# Editing a nanobody against plasmid maintenance system killer protein

The target is plasmid maintenance system killer protein: MEKLAKRKLTMLHLAKNIDYLRTPPGNCLEALSGNRLAQYSIRVNKQYRICFRWIKGNAFDVEIVDYHR

The starting nanobody, numbered sequentially rather than by an antibody scheme, is: DVQLVESGGGLVQPGGSLRLSCAASGFTFGFSSMGWFRQAPGKEREFIGAINDDGGIFYYADSEQGRFTISRDNSKNTLYLQMNSLRPEDTAVYYCAKIIFRIDRRLRVTFYDYWGQGTLVTVSS

Computed backbone of the complex, before any changes:
């Protein structure tokens, strides 16, 4: 696993609220729609994002998603 | 086996300071993300802050408002929490934790943490 992905996953696990994930801006925190309604993503790199649900101050259903293509 | 042993807790007056230590064994300390948590009686466990595996500090809880500092000494396999300007509401059991996650074949992520036994901090006049 990429060092950056590990750092982002740790940040996600420990965040007190979802607004902490807006920093750094490179996270590109985004609320998702369609099939992923009620989910968010943060950017790992050009290829991967981390998708998750945010419920009562915790991340759930955490998944690394390949956006390359 | 992963072992985390916290120490340095005790009774301290409001406005005082304490330095907590977490002695770690059973894993490669310098390559691990570590954090501090606390749990006051009758409350849920609260995150305080963490230090990542490259030494960067990436999160502190708003409730401590700059009074707490996390550091590590890899030569001693020890994580530290320096607590200043202590208040009665800081009374809690303080835990250090090793942060672990697994990624399955479908790239789904599961988190777990290894926890120490905790050290009690009491802030009272």
């Amino acid at each position: 696993m990429e060092k950056l992905a590990k750092r982002k996953l740790t940040m996600l696990h420990l965040a007190k609220n979802i607004d902490y994930l807006r920093t750094p801006p490179g996270n590109c925190l985004e609320a998702l729609s369609g099939n992923r309604l009620a989910q968010y993503s943060i950017r790992v790199n050009k290829q991967y994002r981390i998708c998750f649900r945010w419920i009562k101050g915790n991340a759930f259903d955490v998944e690394i998603v390949d956006y390359h293509r | 086996d992963v072992q985390l042993v916290e120490s340095g807790g005790g009774l301290v007056q409001p406005g005082g300071s304490l330095r907590l230590s977490c002695a770690a064994s059973g894993f490669t300390f310098g390559f691990s993300s570590m954090g501090w948590f606390r749990q006051a009686p009758g409350k849920e466990r609260e995150f305080i802050g963490a230090i990542n595996d490259d030494g960067g500090i990436f999160y502190y809880a708003d409730s401590e408002q700059g009074r707490f500092t996390i550091s590590r000494d890899n030569s001693k396999n020890t994580l530290y929490l320096q607590m200043n300007s202590l208040r009665p509401e800081d009374t809690a059991v303080y835990y250090c934790a090793k942060i672990i996650f697994r990624i399955d074949r479908r790239l789904r992520v599961t988190f777990y943490d290894y926890w120490g036994q905790g050290t009690l901090v009491t802030v009272s006049s």

Every structure and every effect on binding described here is a computational prediction, not a measurement.

## Step 1: L107I

L107I, in the binder's CDR3, is predicted to be damaging. Leucine lies against target I64, and their backbones share a hydrogen bond. With isoleucine, no reliable pose emerges. The two side chains are the same size, so the difficulty may be shape: isoleucine branches right beside the backbone that pairs with the target. The starting sequence remains the working design.

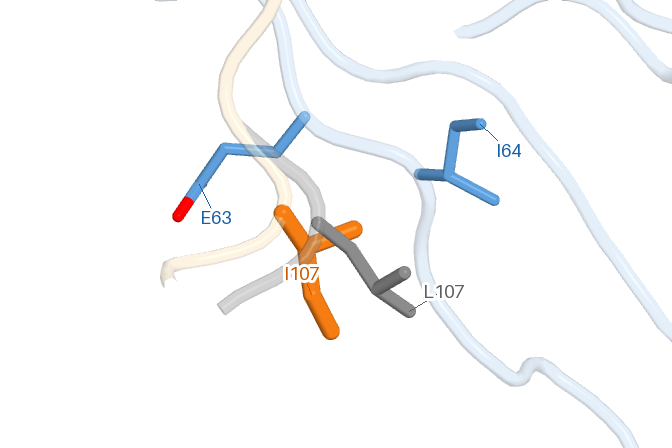
L107I near target E63 and I64, with the old side chain gray, the new one orange and target residues blue. In every panel, a dashed line is a polar contact in that particular model; the discussion ignores those that don't recur across predictions.

## Step 2: Y59V/R108Y

With Y59V in CDR2 and R108Y in CDR3, predicted affinity falls sharply. Y59 rests on target L14, whereas R108 only grazes target V62 and E63. The variant cannot be placed with confidence. Valine may be too short to replace the ring, but R108Y could also contribute. Neither edit is kept.

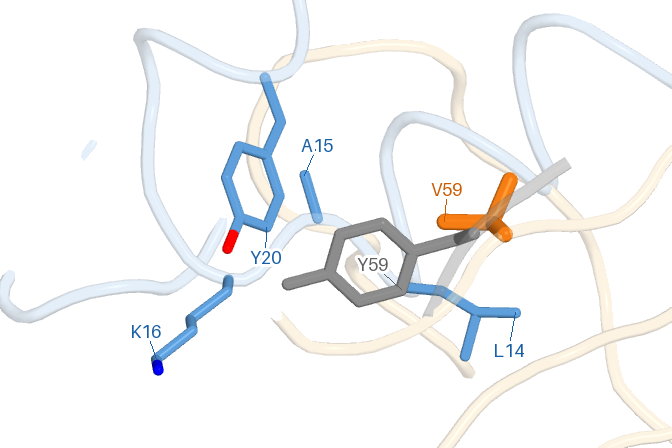
Y59V, laid onto the earlier design's pose, with target L14, A15, K16 and Y20.

## Step 3: D54N/I103E

Predicted binding is much weaker with D54N/I103E, and the pair is dropped. In the working design, D54 of CDR2 forms a salt bridge with target R7, and I103 of CDR3 meets target I64. The variant's pose is uncertain, but either edit could be costly: one neutralizes half of an ion pair, and the other puts a charge at a nonpolar contact.

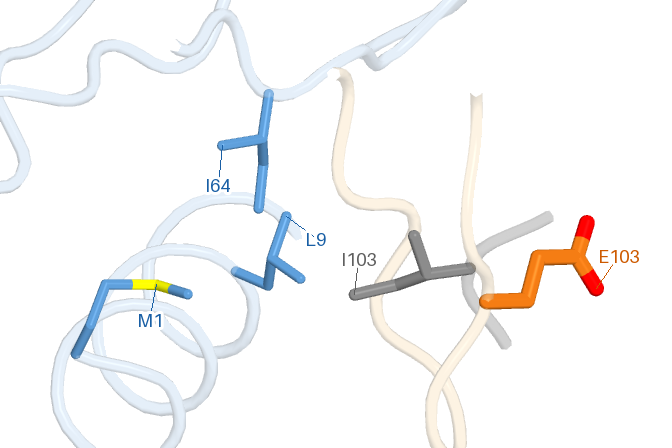
I103E with target M1, L9 and I64.

## Step 4: L107W/V109N

The CDR3 pair L107W/V109N is expected to reduce affinity greatly and is not kept. L107 and V109 make backbone hydrogen bonds to target I64 and V62, respectively, and the valine side chain nestles among target L9, V62 and I64. No dependable pose results. Asparagine plausibly suits these hydrophobic neighbors poorly, while tryptophan may be too bulky.

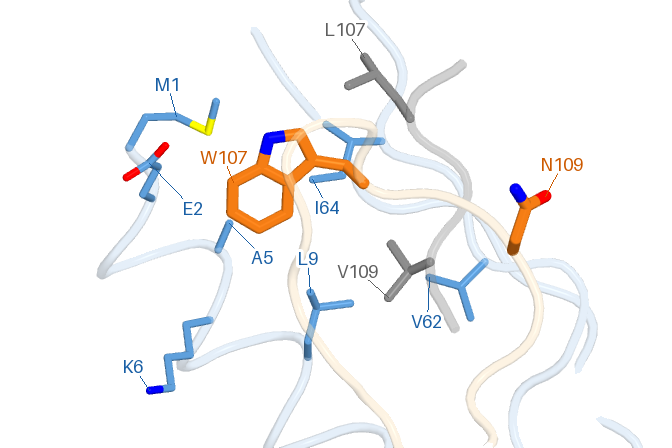
L107W/V109N with nearby target residues, including L9, V62 and I64.

## Step 5: Y59W/I103V

Y59W/I103V lowers predicted affinity, leaving the working design unchanged. The edits enlarge the ring that meets target L14 and shorten the side chain that meets target I64. The variant has no trustworthy pose to show which matters, but the result suggests that keeping side chains aromatic or aliphatic is not enough to preserve a fit.

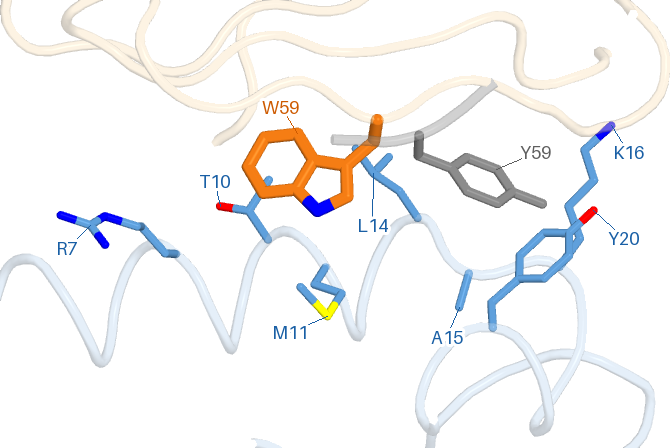
Y59W with target residues including T10, M11, L14 and Y20.

## Step 6: N52L

N52L, in CDR2, is predicted to be advantageous. Asparagine scarcely reaches target R7, whereas leucine settles against both R7 and T10 of the target. These polar residues have nonpolar parts, the methylene chain of arginine and the methyl group of threonine, and covering them probably accounts for the gain. L52 enters the working design.

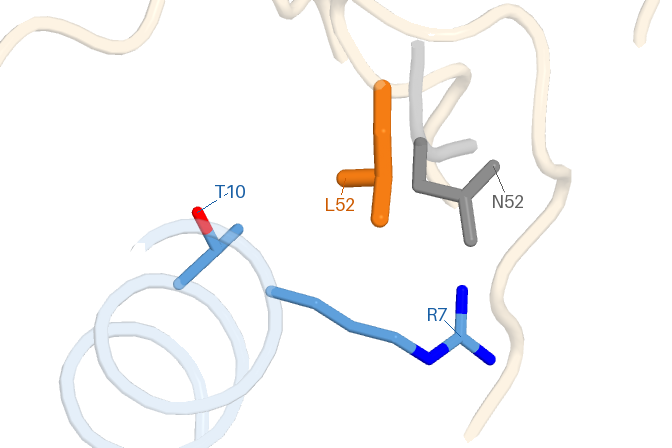
N52L with target R7 and T10.

## Step 7: D53K/I103L

D53K/I103L is predicted to be severely damaging and is discarded. D53 in CDR2 forms a salt bridge with target K6, while I103 contacts target L9 and I64. The variant finds no convincing placement. Repulsion between two lysines is a plausible cause, although the altered branching at position 103 cannot be excluded.

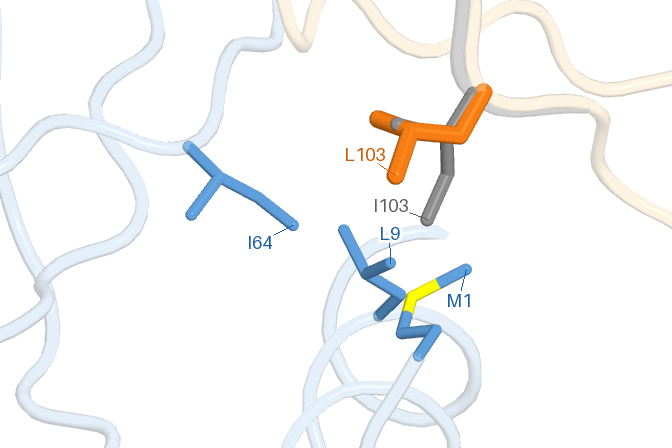
I103L beside target M1, L9 and I64.

## Step 8: G55D/F58L

Predicted affinity rises with the CDR2 pair G55D/F58L. Glycine has no lasting contact, but aspartate forms salt bridges with target K3 and R7. F58 lies against target M11 and L14, contacts that leucine gives up.

The pose also shifts. Binder F31 now meets target K6, binder S33 hydrogen-bonds to target T10, and binder I99 reaches target H13, while binder Y60 leaves target L14, A15 and Y20. The gain may come from charge pairing, the new seating or both. The two edits are carried forward.

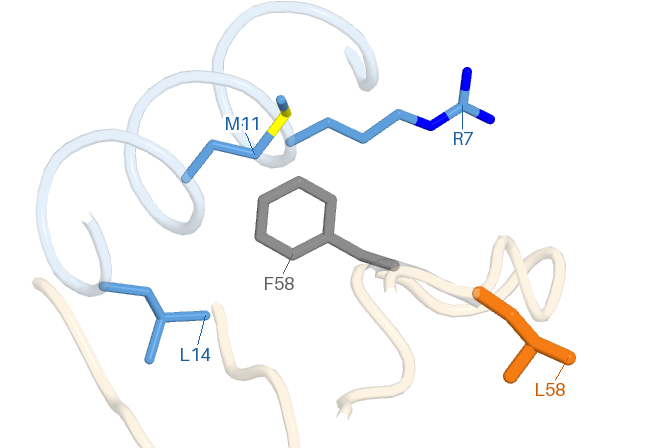
F58L with target R7, M11 and L14.

## Step 9: D53Y/I57Q

D53Y/I57Q, both in CDR2, weakens predicted binding. In the current pose, D53 touches target K6 and forms its salt bridge with target R7; tyrosine keeps only the K6 contact. Glutamine replaces the packing of I57 against target R7 with a hydrogen bond, and binder D55 loses target K3. The new bond apparently does not repay these losses, and the pair is dropped.

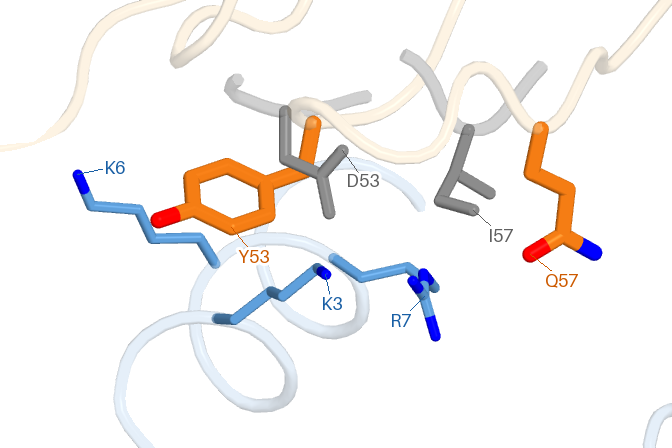
D53Y/I57Q with target K3, K6 and R7.

## Step 10: D55Y/V109Y

With D55Y/V109Y, predicted affinity falls steeply, so the working design stands. The first edit removes the charge that pairs with target K3 and R7. The second puts a large ring where valine fits among target L9, V62 and I64. Lost attraction and crowding are both reasonable explanations, and there is no reliable pose to distinguish them.

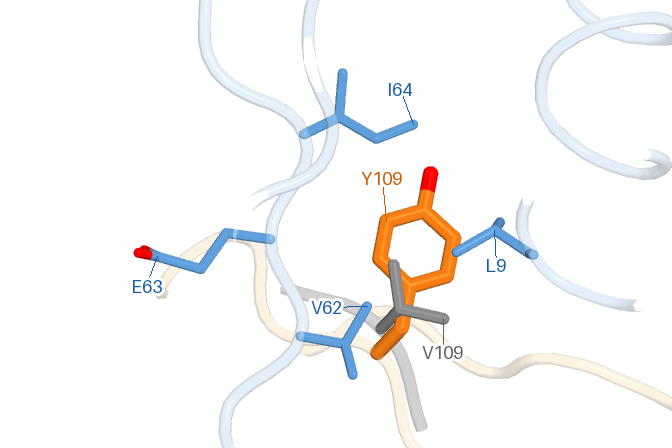
V109Y with target L9, V62, E63 and I64.

## Step 11: L52D/F101I

L52D/F101I is expected to enhance affinity. L52 lies against target R7, T10 and M11, whereas aspartate makes no persistent contact. In CDR3, F101 touches target K6 and L9, and isoleucine instead touches target L9 and T10. Binder Y59 gains contact with target T10, as does binder I103 with target L9. Meanwhile, binder S33 loses its hydrogen bond to target T10, and binder D55 parts from target K3.

Better packing around target L9 and T10 may outweigh the losses, though neither edit can be credited alone. Both join the working design.

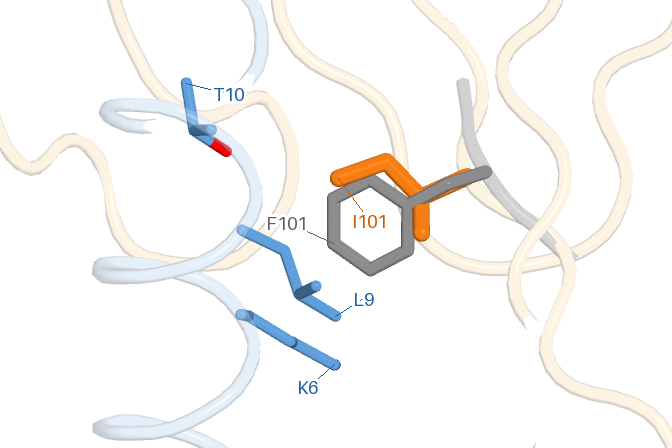
F101I with target K6, L9 and T10.

## Step 12: F31E/D54E

Predicted binding is far weaker with F31E/D54E, which is not kept. F31 in CDR1 rests against target K6, and D54 now forms a salt bridge with that lysine. Afterward, E31 merely brushes it, E54 only grazes target K3, and binder Y59 loses target T10. Neither glutamate makes a salt bridge, suggesting that acidic groups need the proper reach to benefit from this basic patch.

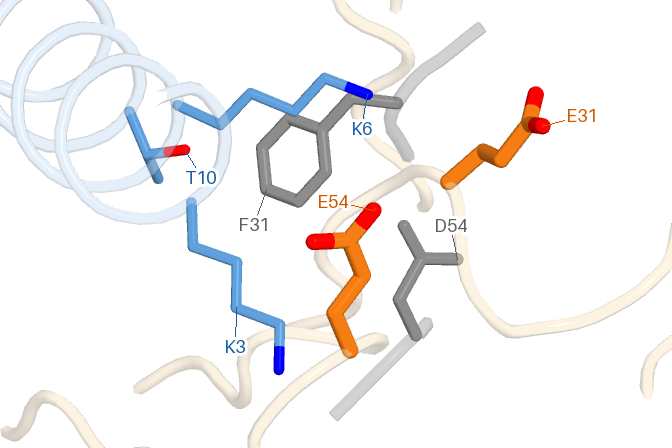
F31E/D54E with target K3, K6 and T10.

## Step 13: F31Y

F31Y is predicted to be tolerated, with essentially no change in affinity. Tyrosine preserves the contact with target K6 and adds packing and a hydrogen bond to target E2. However, the salt bridge from binder D54 to target K6 disappears, so gain and loss may cancel. The working design retains F31.

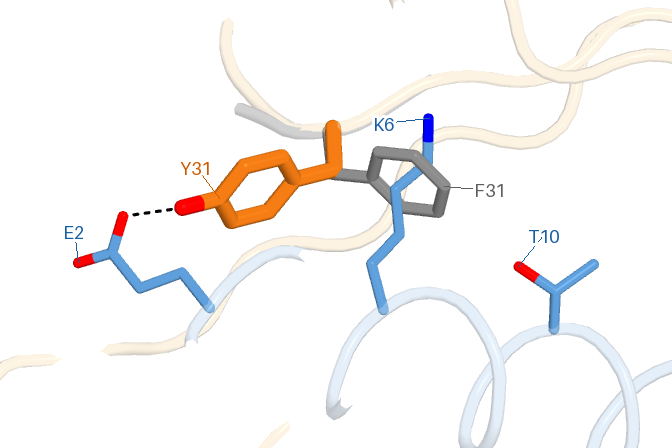
F31Y with target E2, K6 and T10.

## Step 14: D54E/L107I

D54E/L107I is expected to reduce affinity and is set aside. Glutamate, one methylene longer than aspartate, loses the salt bridge to target K6. I107 keeps the backbone hydrogen bond to target I64, but its packing moves from that residue to target E63. L107I alone is predicted to be damaging in step 1, so it may bear part of the cost here.

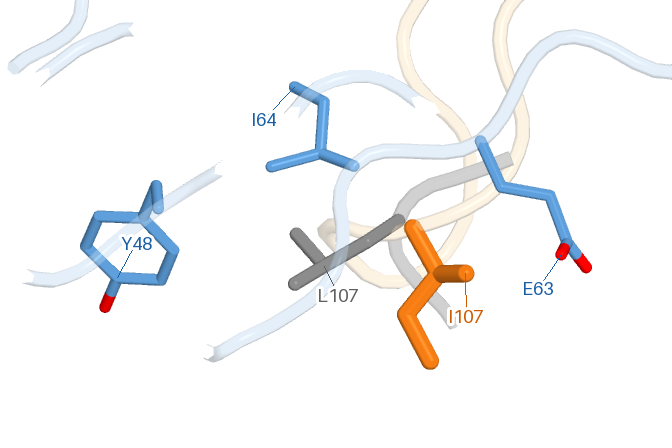
L107I with target Y48, E63 and I64.

## Step 15: I57G/D113N

Predicted affinity holds about level with I57G/D113N. Glycine gives up most of the contact between I57 and target R7. In CDR3, asparagine loses the packing of D113 against target H13 but still hydrogen-bonds to it. Unless the edits offset each other, neither the bulk at 57 nor the charge at 113 seems essential. The working design is unchanged.

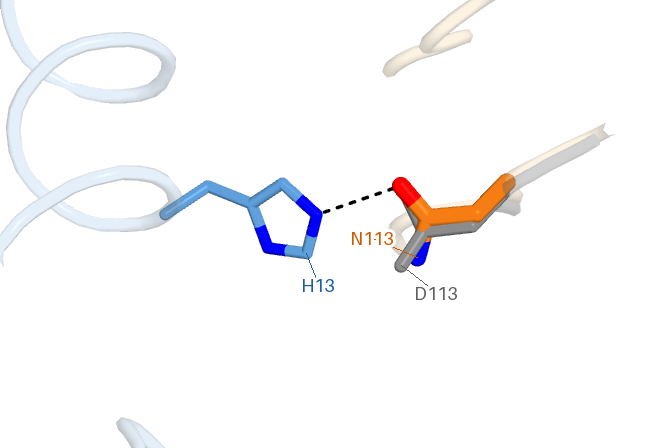
D113N beside target H13.

## Step 16: L107F/D113L

L107F/D113L is predicted to be highly damaging. Phenylalanine keeps leucine's packing and backbone bond with target I64 and also reaches target Y48. L113 loses the hydrogen bond to target H13 and hardly contacts it. In addition, binder I99 loses target H13, and binder V109 loses target I64. Comparison with step 15 suggests that the histidine needs a polar partner, although the larger ring could also disturb its neighbors. Both edits are discarded.

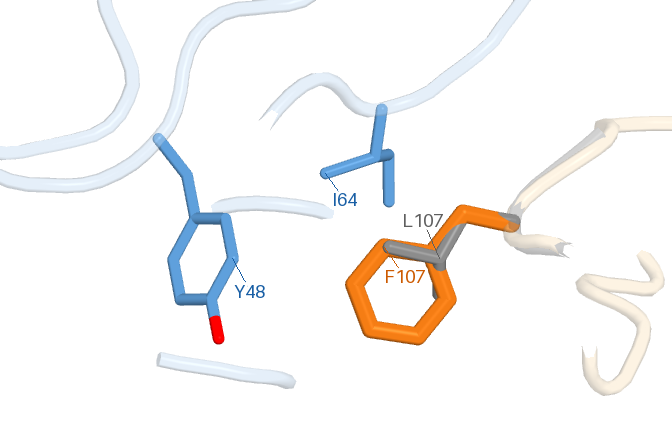
L107F with target Y48 and I64.

## Step 17: F31W/V109R

F31W/V109R makes predicted binding much weaker and is not adopted. Tryptophan enlarges the ring beside target K6, and arginine brings length and charge to the site among target L9, V62 and I64. No credible pose is found. All three replacements of V109 accompany large predicted losses, consistent with a tight nonpolar site, though each comes with a second edit.

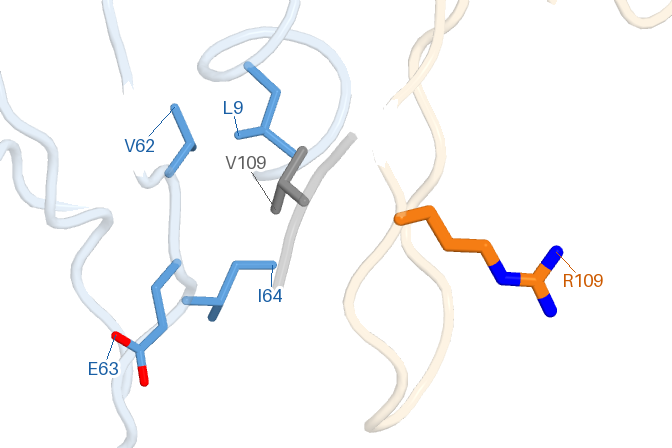
V109R, laid onto the earlier design's pose, with target L9, V62, E63 and I64.

## Step 18: F111A

With F111A in CDR3, predicted affinity falls sharply. Phenylalanine spans target L9, H13 and V62, but alanine reaches only the histidine. Binder D55 regains its salt bridge with target K3, while binder I57 loses target R7. This single edit shows the ring's predicted importance, probably because it bridges the target's helix and V62. F111 stays.

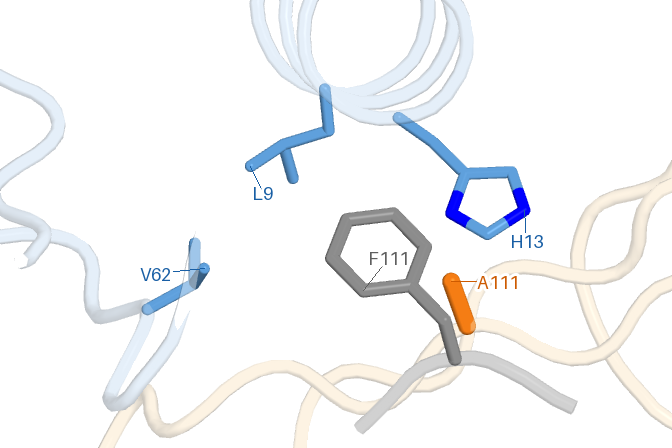
F111A with target L9, H13 and V62.

## The resulting design

The best design of the series is the one from step 11: DVQLVESGGGLVQPGGSLRLSCAASGFTFGFSSMGWFRQAPGKEREFIGAIDDDDGILYYADSEQGRFTISRDNSKNTLYLQMNSLRPEDTAVYYCAKIIIRIDRRLRVTFYDYWGQGTLVTVSS

It differs from the start by N52D/G55D/F58L/F101I. Its predicted binding is far stronger, and its interface is modelled with moderate confidence.

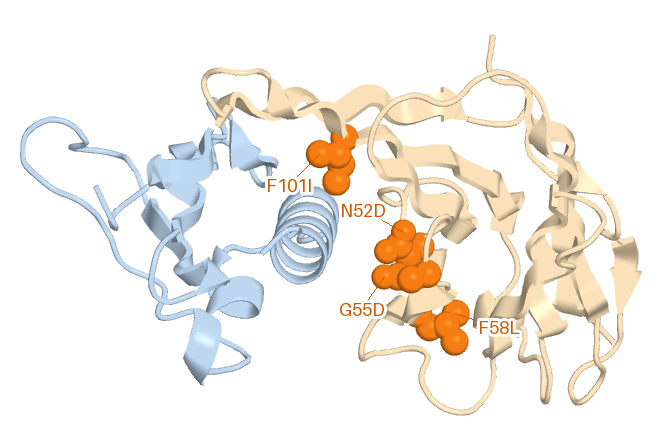
The whole final complex, with the target pale blue, the binder pale orange and side chains that differ from the start as orange spheres.

## What the target wants from a binder

The predictions favor a closely fitted, hydrophobic CDR3. Binder I99, I101 and I103 together cover target L9, T10, H13, L14 and I64, with framework F37 and F47 also meeting target L14. Binder L107 and V109 pair their backbones with target I64 and V62. Leucine is preferred to isoleucine at 107, compact valine appears to suit 109, and 111 favors a large ring over alanine.

Around this core, they favor a hydrogen-bonding side chain at binder position 113 for target H13, and phenylalanine or tyrosine at 31 for target K6. Binder Y59 lies across target R7, T10 and M11, while short acidic side chains in CDR2, such as D54, complement the target's basic K6 and R7.

Much of this evidence comes from paired edits. Within that limit, the predictions argue against a positive charge at binder position 53, a longer or neutral side chain at 54, a negative charge at 31 or 103, bulk or polarity at 109, truncation at 111, and a purely nonpolar side chain at 113.